A minibinder at a strand edge of a GNAT family N-acetyltransferase

The surface covered by the binder, on a GNAT family N-acetyltransferase from Paenibacillaceae, centred on a β-strand near the N terminus. This strand offered backbone groups for hydrogen bonding and a run of aliphatic side chains, flanked by loops and the polar face of a helix.

Target sequence: MFHREGVVILIRKAFLSDSQEIARLSSQLGYPVNVSQLEERLQYISNHNDHIVYVMESSHVLFGWIHANVRFLIESTPFVEIAGLVVDSAYRGNGIGKQLVQACEQWAAESGFTKIRVRTNQTRSDAVQFYNRIGFTIKKSQHVLDKEI

Starting design, a 66-residue minibinder: MKRIVIILLPPKKDVTEETYKKVKEEIMKLAQELIESDSEEEIEKLNKFIEKLVNMGFKVTIIEEN

Co-folded model of the target and the binder:
């Protein structure tokens, strides 16, 4: 379907009713996804104007999602950060990720931001290559440290 | 024209999910009709609907791919 001639693809704001499809796509990251928790998170995110979730859709089927938000830091000017990007594994290599990022760039520009950043695991060379190909450059590496409290 | 990608940014003023769904269904329908016919009539229908969306505060980007 997606590679057939004469197809219309829509990138649009996610609906709460997209939660099951978003969960299906997210589960391809290799771990179980709780749909009820995802729905609660999406509802919370939708109440914040400094966040956006886009989905790519064709013929009632979602092929990817992207989540971006504004970052405000004491020591830097605000910028937009890509918090997550998932492309259906069956449709990778078809420009879906690039187009989802383009939508976030457009959202950032409409909001007055000129910088977009993503953090990805440095061992994910496929992800690093993807972002490099669409204009991102590596700026730094850092540790992520968690503590249960 | 083999593939049309439409990027639909919501207006700054919130719209309901119901409104988004109606807009989504209509723009997808009009774009599909344009692909199937490639007529000036279908181009005009799509353009008129896009103008309506822009007046409602949506931002619409159309990307044509081969």
């Amino acid at each position: 379907m997606f590679h057939r001639e004469g197809v219309v693809i829509l990138i649009r704001k996610a609906f709460l009713s997209d939660s099951q499809e978003i969960a299906r796509l997210s589960s391809q990251l290799g771990y179980p996804v709780n749909v009820s928790q995802l729905e609660e998170r999406l509802q919370y995110i939708s109440n914040h104007n400094d966040h956006i979730v886009y989905v790519m859709e064709s013929s009632h089927v979602l092929f990817g999602w992207i989540h971006a938000n504004v970052r405000f830091l004491i020591e830097s000017t605000p910028f937009v950060e890509i918090a997550g990007l998932v492309v259906d594994s069956a449709y990778r290599g078809n420009g879906i990720g690039k187009q989802l990022v383009q939508a976030c760039e457009q959202w950032a520009a409409e909001s007055g931001f000129t910088k977009i950043r993503v953090r990805t695991n440095q061992t994910r060379s496929d992800a690093v290559q993807f972002y490099n190909r669409i204009g991102f450059t590596i700026k730094k590496s850092q540790h992520v440290l968690d503590k249960e409290i | 024209m083999k593939r049309i990608v439409i990027i639909l940014l919501p207006p700054k003023k919130d719209v309901t999910e119901e409104t988004y769904k109606k807009v989504k269904e209509e723009i997808m329908k009009l774009a599909q009709e344009l692909i199937e016919s490639d007529s000036e009539e279908e181009i005009e229908k799509l353009n008129k609907f896009i103008e309506k969306l822009v007046n409602m505060g949506f931002k619409v980007t159309i990307i044509e791919e081969n």

The binder's first strand paired with the target's, the backbones of binder K2, I4, I6 and L8 bonding to target V7, I9 and I11. Its first helix lay across target V8, L10 and F15, and its second strand reached target Q99, Q106 and E110. All structures and effects on binding were computed, by predicting each complex and scoring its interface, and none was measured. Each mutant was made from, and compared with, the best binder so far, called the reference.

I35Y+E65K was predicted to bind far worse than the starting design. In the binder's helix, I35 had rested against target G6, V7 and V8, whereas the tyrosine lay against E5 and G6. On the second strand, K65 only grazed target Q99, to which E65 had been hydrogen bonded. Either loss could have contributed.

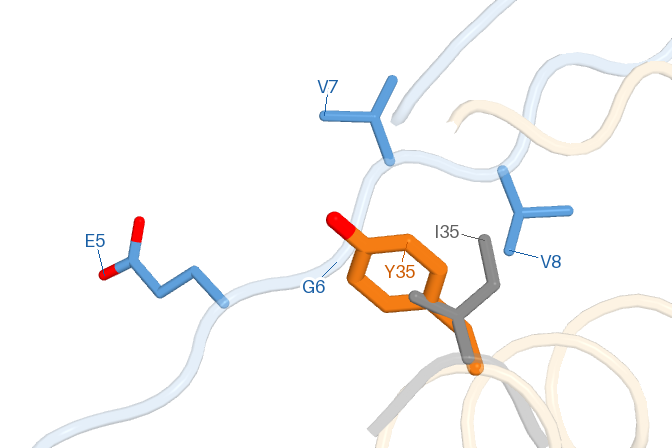
I35Y beside target E5, G6, V7 and V8, with the old side chain gray, the new one orange and target residues blue. Each close-up shows one of several predicted models, with close polar atoms joined by dashes; only those that persist from model to model count as bonds in the text.

R3E+E17Q was greatly inferior by the score. Binder R3 had covered target V7 and I9, and E17, in the helix, had touched target F15. The mutant could not be placed reliably, so no new contacts were available to explain the result.

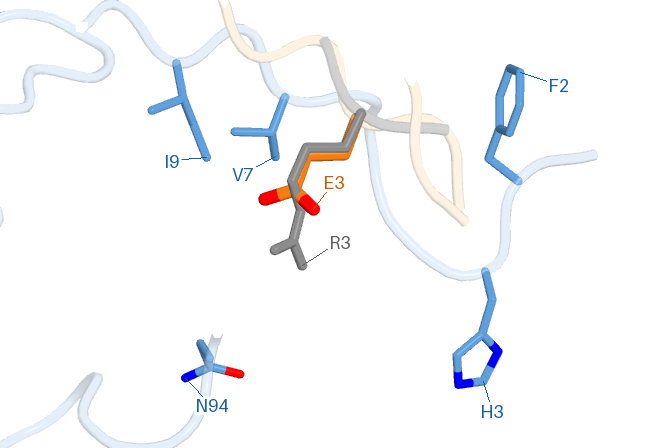
R3E among target F2, H3, V7, I9 and N94.

R3Y+E36N was predicted to bind better and became the reference. The tyrosine kept the contacts with target V7 and I9, a nonpolar patch that plausibly suited a ring better than a charged group. Binder M1 gained packing with target V7, and binder K59 formed a salt bridge with target E110. Position 36 had no stable contact before or after, which pointed to R3Y without isolating it.

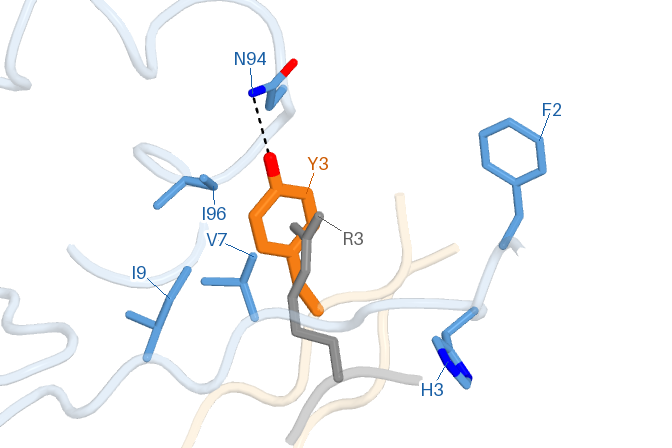
R3Y with target V7, I9, N94 and I96.

Y3L+I4L+I35S was predicted to be strongly deleterious. The strand pairing slipped by two residues: binder L4 bonded to target E5 and V7, where I4 had bonded to V7 and I9. Binder L3 moved likewise, and S35 met target R4 instead of G6 and V8. Because backbone bonds can form in several registers, the replaced side chains may have helped to select the original one.

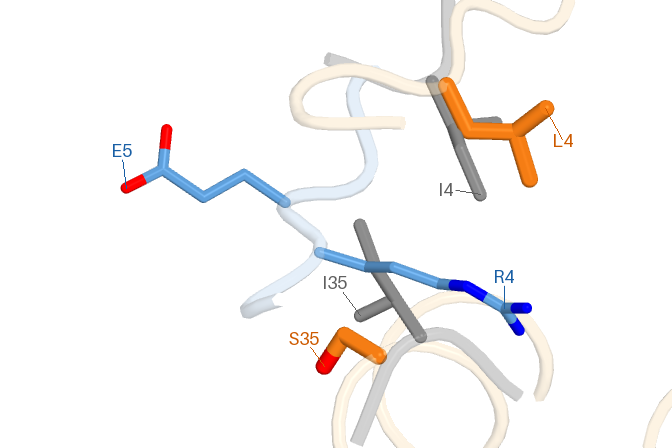
I4L and I35S near target R4 and E5, with the old binder superimposed on the new pose.

With L8M+E17R+A31G, predicted binding was much worse. The substitutions altered the residues touching target L10, F15 and V8, respectively, and no dependable complex emerged. Glycine also tends to destabilize helices, although its share here was unknown.

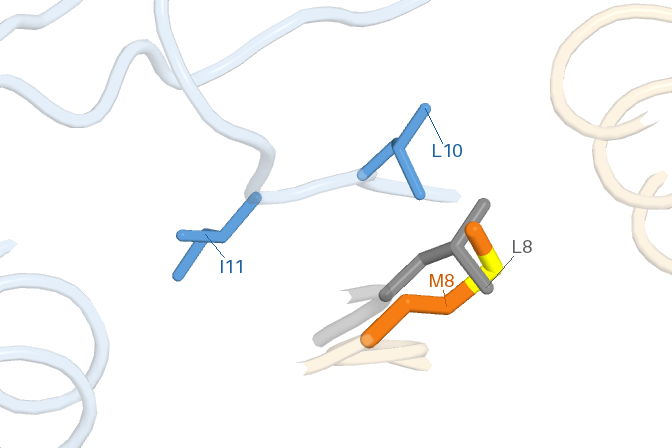
L8M near target L10 and I11, with the mutant superimposed on the earlier design's pose.

The score rated I6E+Q32K far inferior. Binder I6 had sat within the paired strand against target L10, and binder Q32 against target V8. The mutant's position was uncertain, but burying a carboxylate beside a leucine would be expected to be costly.

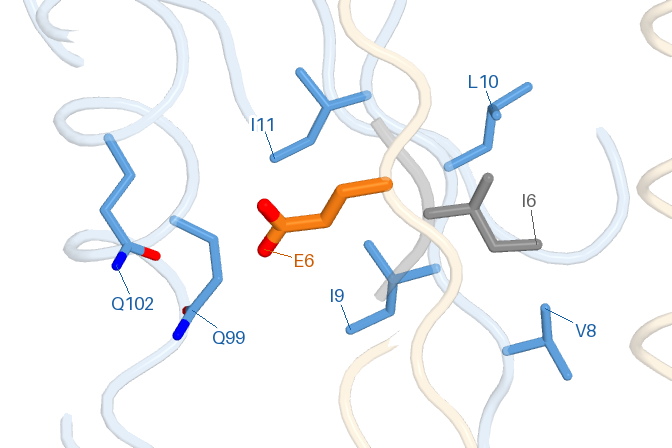
I6E near target V8, I9, L10 and I11, with the mutant overlaid on the earlier design's pose.

I4F+K21A+E65H was predicted to bind much worse. Yet binder F4 retained the backbone bonds to target V7 and I9, A21 still touched target F15, and H65 still bonded to target Q99. The contacts did not account for the decline.

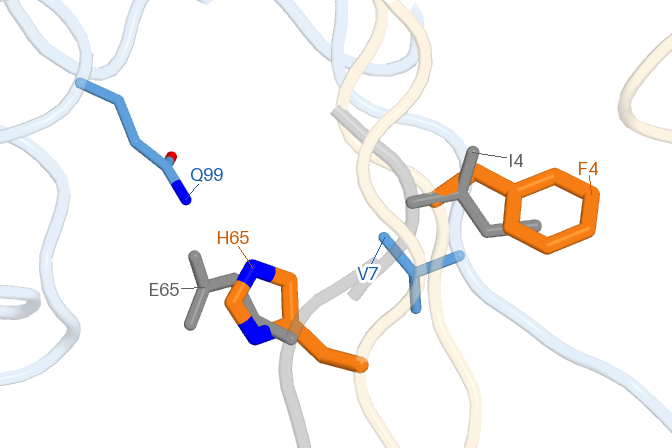
I4F and E65H with target V7 and Q99.

A large deleterious effect was predicted for L8F+L9A+Y20H. Binder F8 lost the leucine's packing with target L10 and its backbone bond to target I11, while the short A9 scarcely reached target Y54. In the helix, H20 stayed against target K13 and F15 but lacked the tyrosine's bond to the K13 backbone. This whole end of the interface appeared to loosen.

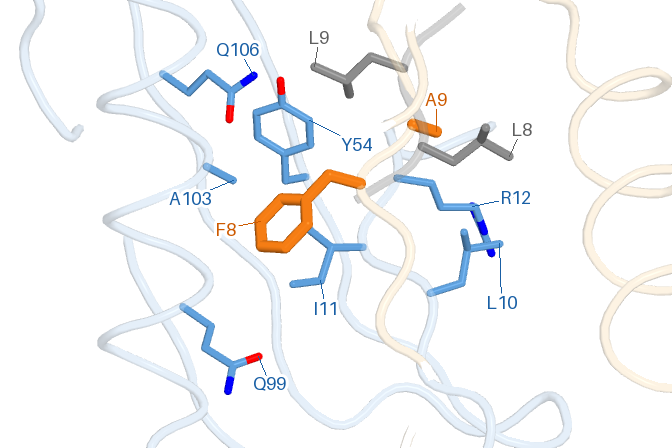
L8F and L9A with target L10, I11 and Y54.

Y3R+L9I was predicted to be neutral, and the reference was retained. Binder I9 met target Y54 as the leucine had. R3 gave up target V7, kept target I9 and bonded to the backbone of target N94, while binder K59 lost its salt bridge to target E110. Gains and losses may have cancelled.

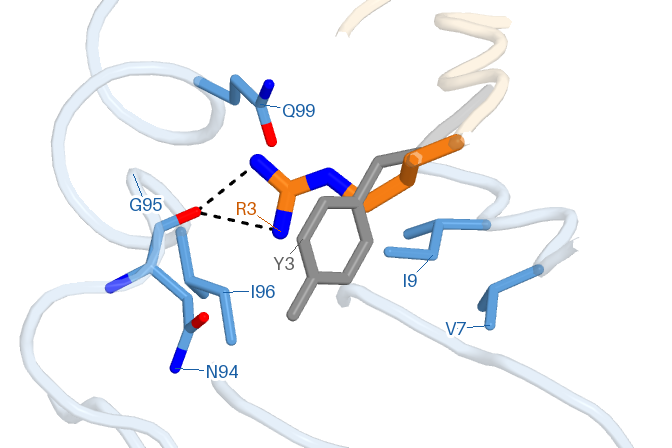
Y3R with target V7, I9 and N94.

K2G+K24R scored about level with the reference and was not carried forward. In the helix, R24 preserved the lysine's packing with target L10 and salt bridge with target E57, and added a hydrogen bond to target H60. G2, however, lost the backbone bond to target V7. A frayed strand end may have offset the new contact.

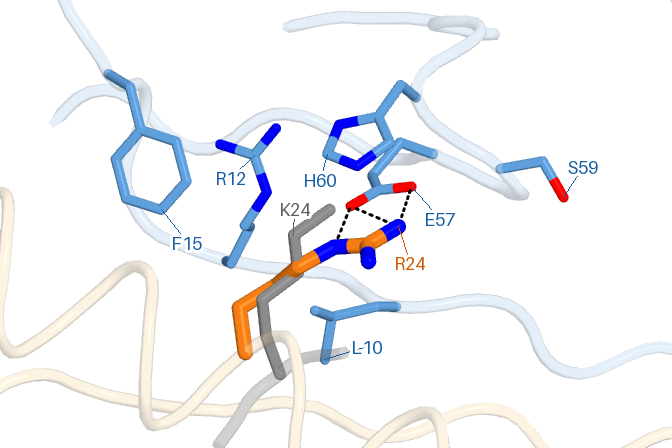
K24R with target L10, R12, E57 and H60.

Y20W+K24M was markedly inferior by the score. The tryptophan remained against target R12 and F15 but lost the bond to the backbone of target K13. The methionine covered target L10 and removed a positive charge from beside R12, at the price of the salt bridge to target E57. Nonpolar packing apparently did not replace these polar interactions.

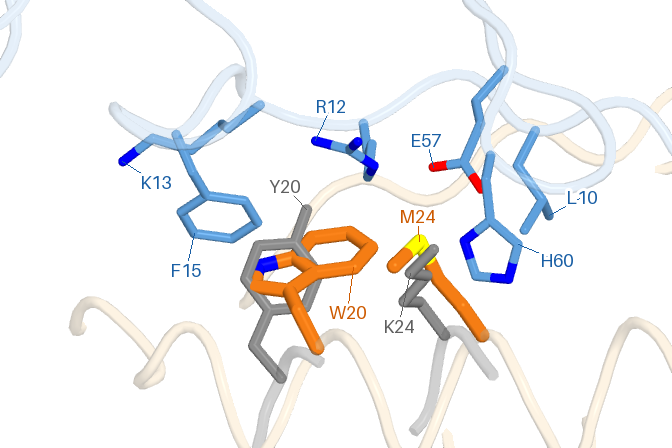
K24M and Y20W with target L10, R12, K13, F15 and E57.

For L8F+Y20W+A31G, the prediction was far worse binding. Binder F8 left target L10 for I11, Y54 and A103, W20 lacked the bond to target K13, and G31 hardly reached target V8. The binder shifted, its M1 and Y3 now pairing with target E5, which suggested that the new side chains fitted the original alignment poorly.

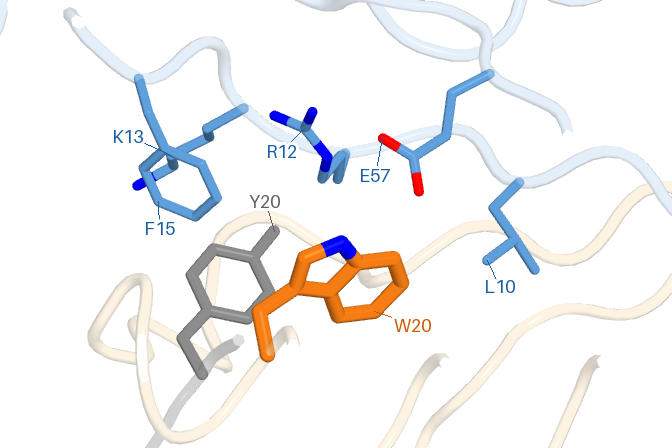
Y20W with target L10, R12, K13 and F15.

K24R+M28V+Q32E was superior by the score and became the reference, with R3Y+E36N retained. R24 again joined the salt bridge with target E57 to a hydrogen bond with target H60, and binder E25 now bonded to H60 too. The smaller V28 released target L10 but kept V8, which binder E32 also touched and binder I6 newly reached. Some strand packing, including that of binder V5 with target I11, was lost. Since K24R had been neutral alongside K2G, the gain could not be assigned to arginine alone.

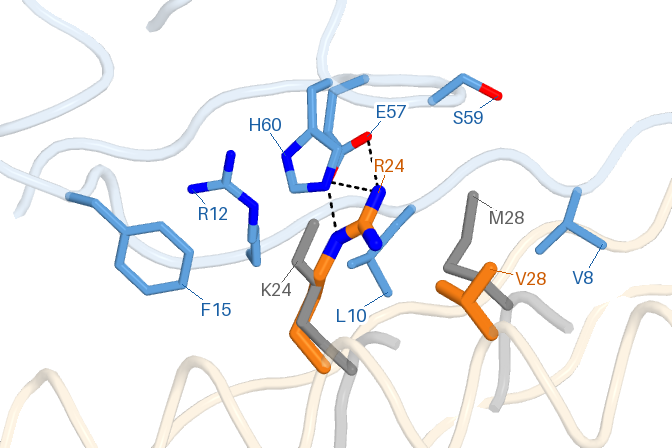
K24R and M28V with target V8, L10, E57 and H60.

Against this reference, L8F+Y20W+R24K was predicted to be severely deleterious. The replaced residues had supplied hydrogen bonds to target I11, K13 and H60, respectively. No trustworthy arrangement was found for the mutant, leaving it unclear which interactions had failed.

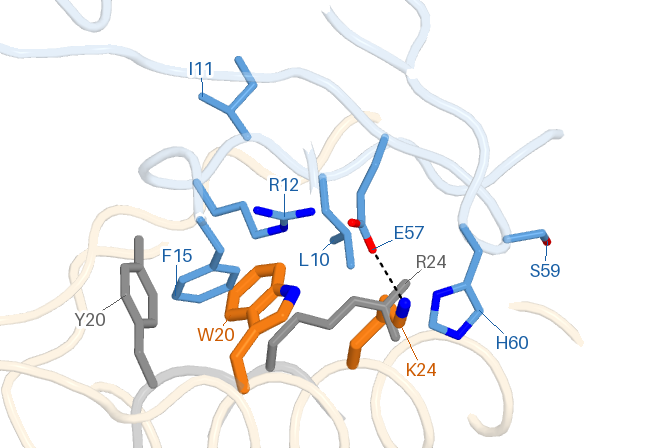
R24K and Y20W with target L10, R12, F15, E57 and H60.

Y3R+R24K+G57P was predicted to bind far worse. It removed the ring over target V7 and I9 and the arginine that reached target H60, and its placement was unreliable. Binder G57 had made no lasting contact, but proline might have distorted its loop, since glycine permits backbone angles that proline cannot adopt.

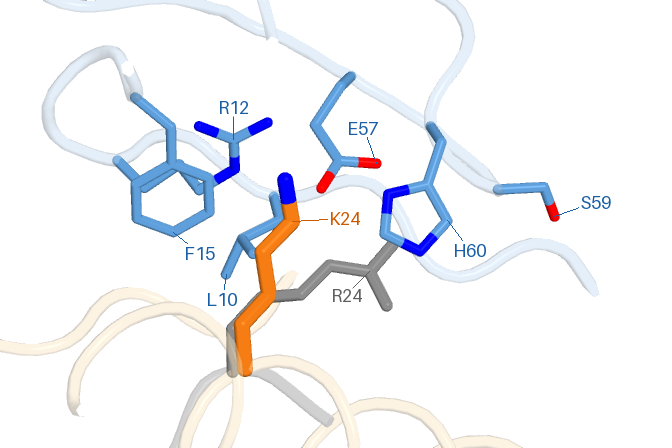
R24K near target L10, E57 and H60, with the mutant superimposed on the earlier design's pose.

By the score, I4L+I7L+R24W was much inferior. Both leucines preserved the strand contacts of the isoleucines. W24 lay against target L10, R12 and F15 without bonding to E57 or H60, and binder E25 also lost its bond to H60. Loss of this polar network was the likeliest cause, although leucine's weaker preference for strands may have contributed.

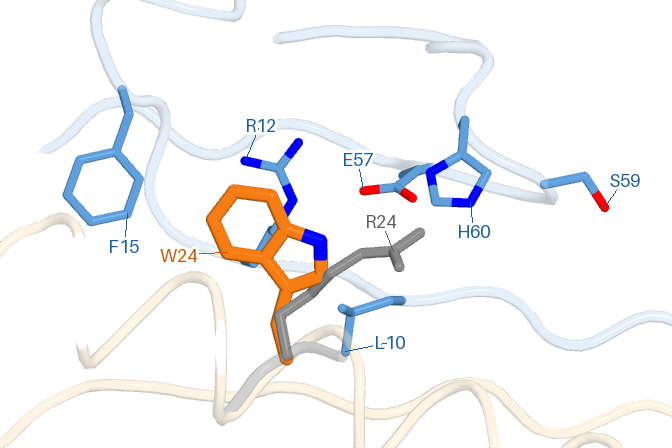
R24W with target L10, R12, F15, E57 and H60.

L8F+L9I+K59D had a strongly deleterious predicted effect. Binder F8 turned toward target Y54, A103 and Q106, while binder I9 took over the packing with target L10 and the backbone bond to target I11, suggesting a local slip of the strand. On the second strand, D59 put a negative charge near target E110, where repulsion was likely.

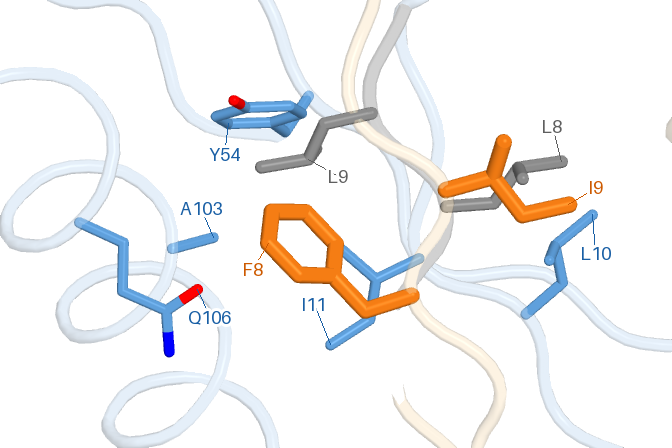
L8F and L9I with target L10, I11, Y54, A103 and Q106.

Much worse binding was predicted for L8F+R24K. Both original residues had touched target L10, and the mutant could not be positioned with confidence. Lysine had served at position 24 in earlier references, which cast suspicion on the phenylalanine, but every return to lysine had also left the pose uncertain, so the two effects remained entangled.

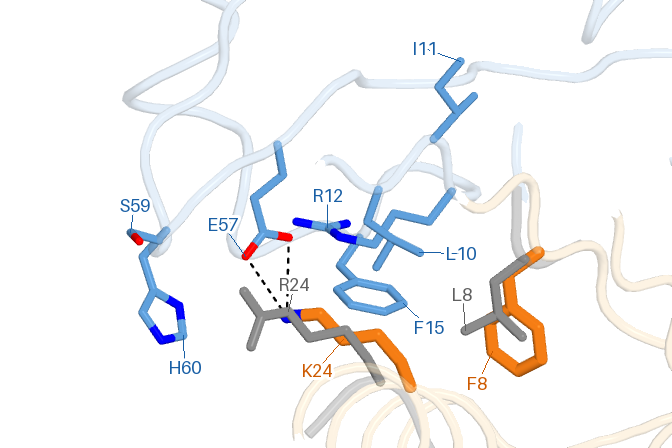
R24K and L8F with target L10, I11, E57 and H60.

The best design overall was R3Y+K24R+M28V+Q32E+E36N. It was predicted to bind better than the starting design, and its interface was modelled with confidence.

Final sequence: MKYIVIILLPPKKDVTEETYKKVREEIVKLAEELINSDSEEEIEKLNKFIEKLVNMGFKVTIIEEN

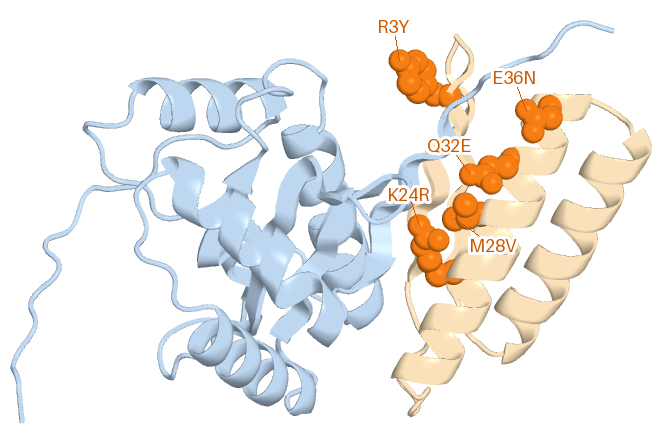
The final complex, with the target pale blue, the binder pale orange and side chains differing from the start as orange spheres.

On this target, the predictions favored a binder strand held in register with target V7, I9 and I11 through the backbones of positions 2, 4, 6 and 8. The preferred side chains were isoleucine at 4 and 6, leucine at 8, and tyrosine at 3 over target V7 and I9, although arginine at 3 together with isoleucine at 9 was tolerated. In the helix they favored tyrosine at 20, to cover target F15 and bond to the backbone of target K13, and arginine at 24, to link target E57 and H60 with support from binder E25. Aliphatic residues at 28, 31 and 35 covered target V8 and G6.

The predictions disfavored mutants with phenylalanine at binder position 8, histidine or tryptophan at 20, an uncharged residue at 24, glycine at 31, tyrosine or serine at 35, or an acidic residue at 3, 6 or 59. Every substitution was tried in combination, so these preferences were inferences, best supported where they recurred, as at positions 8, 20 and 24.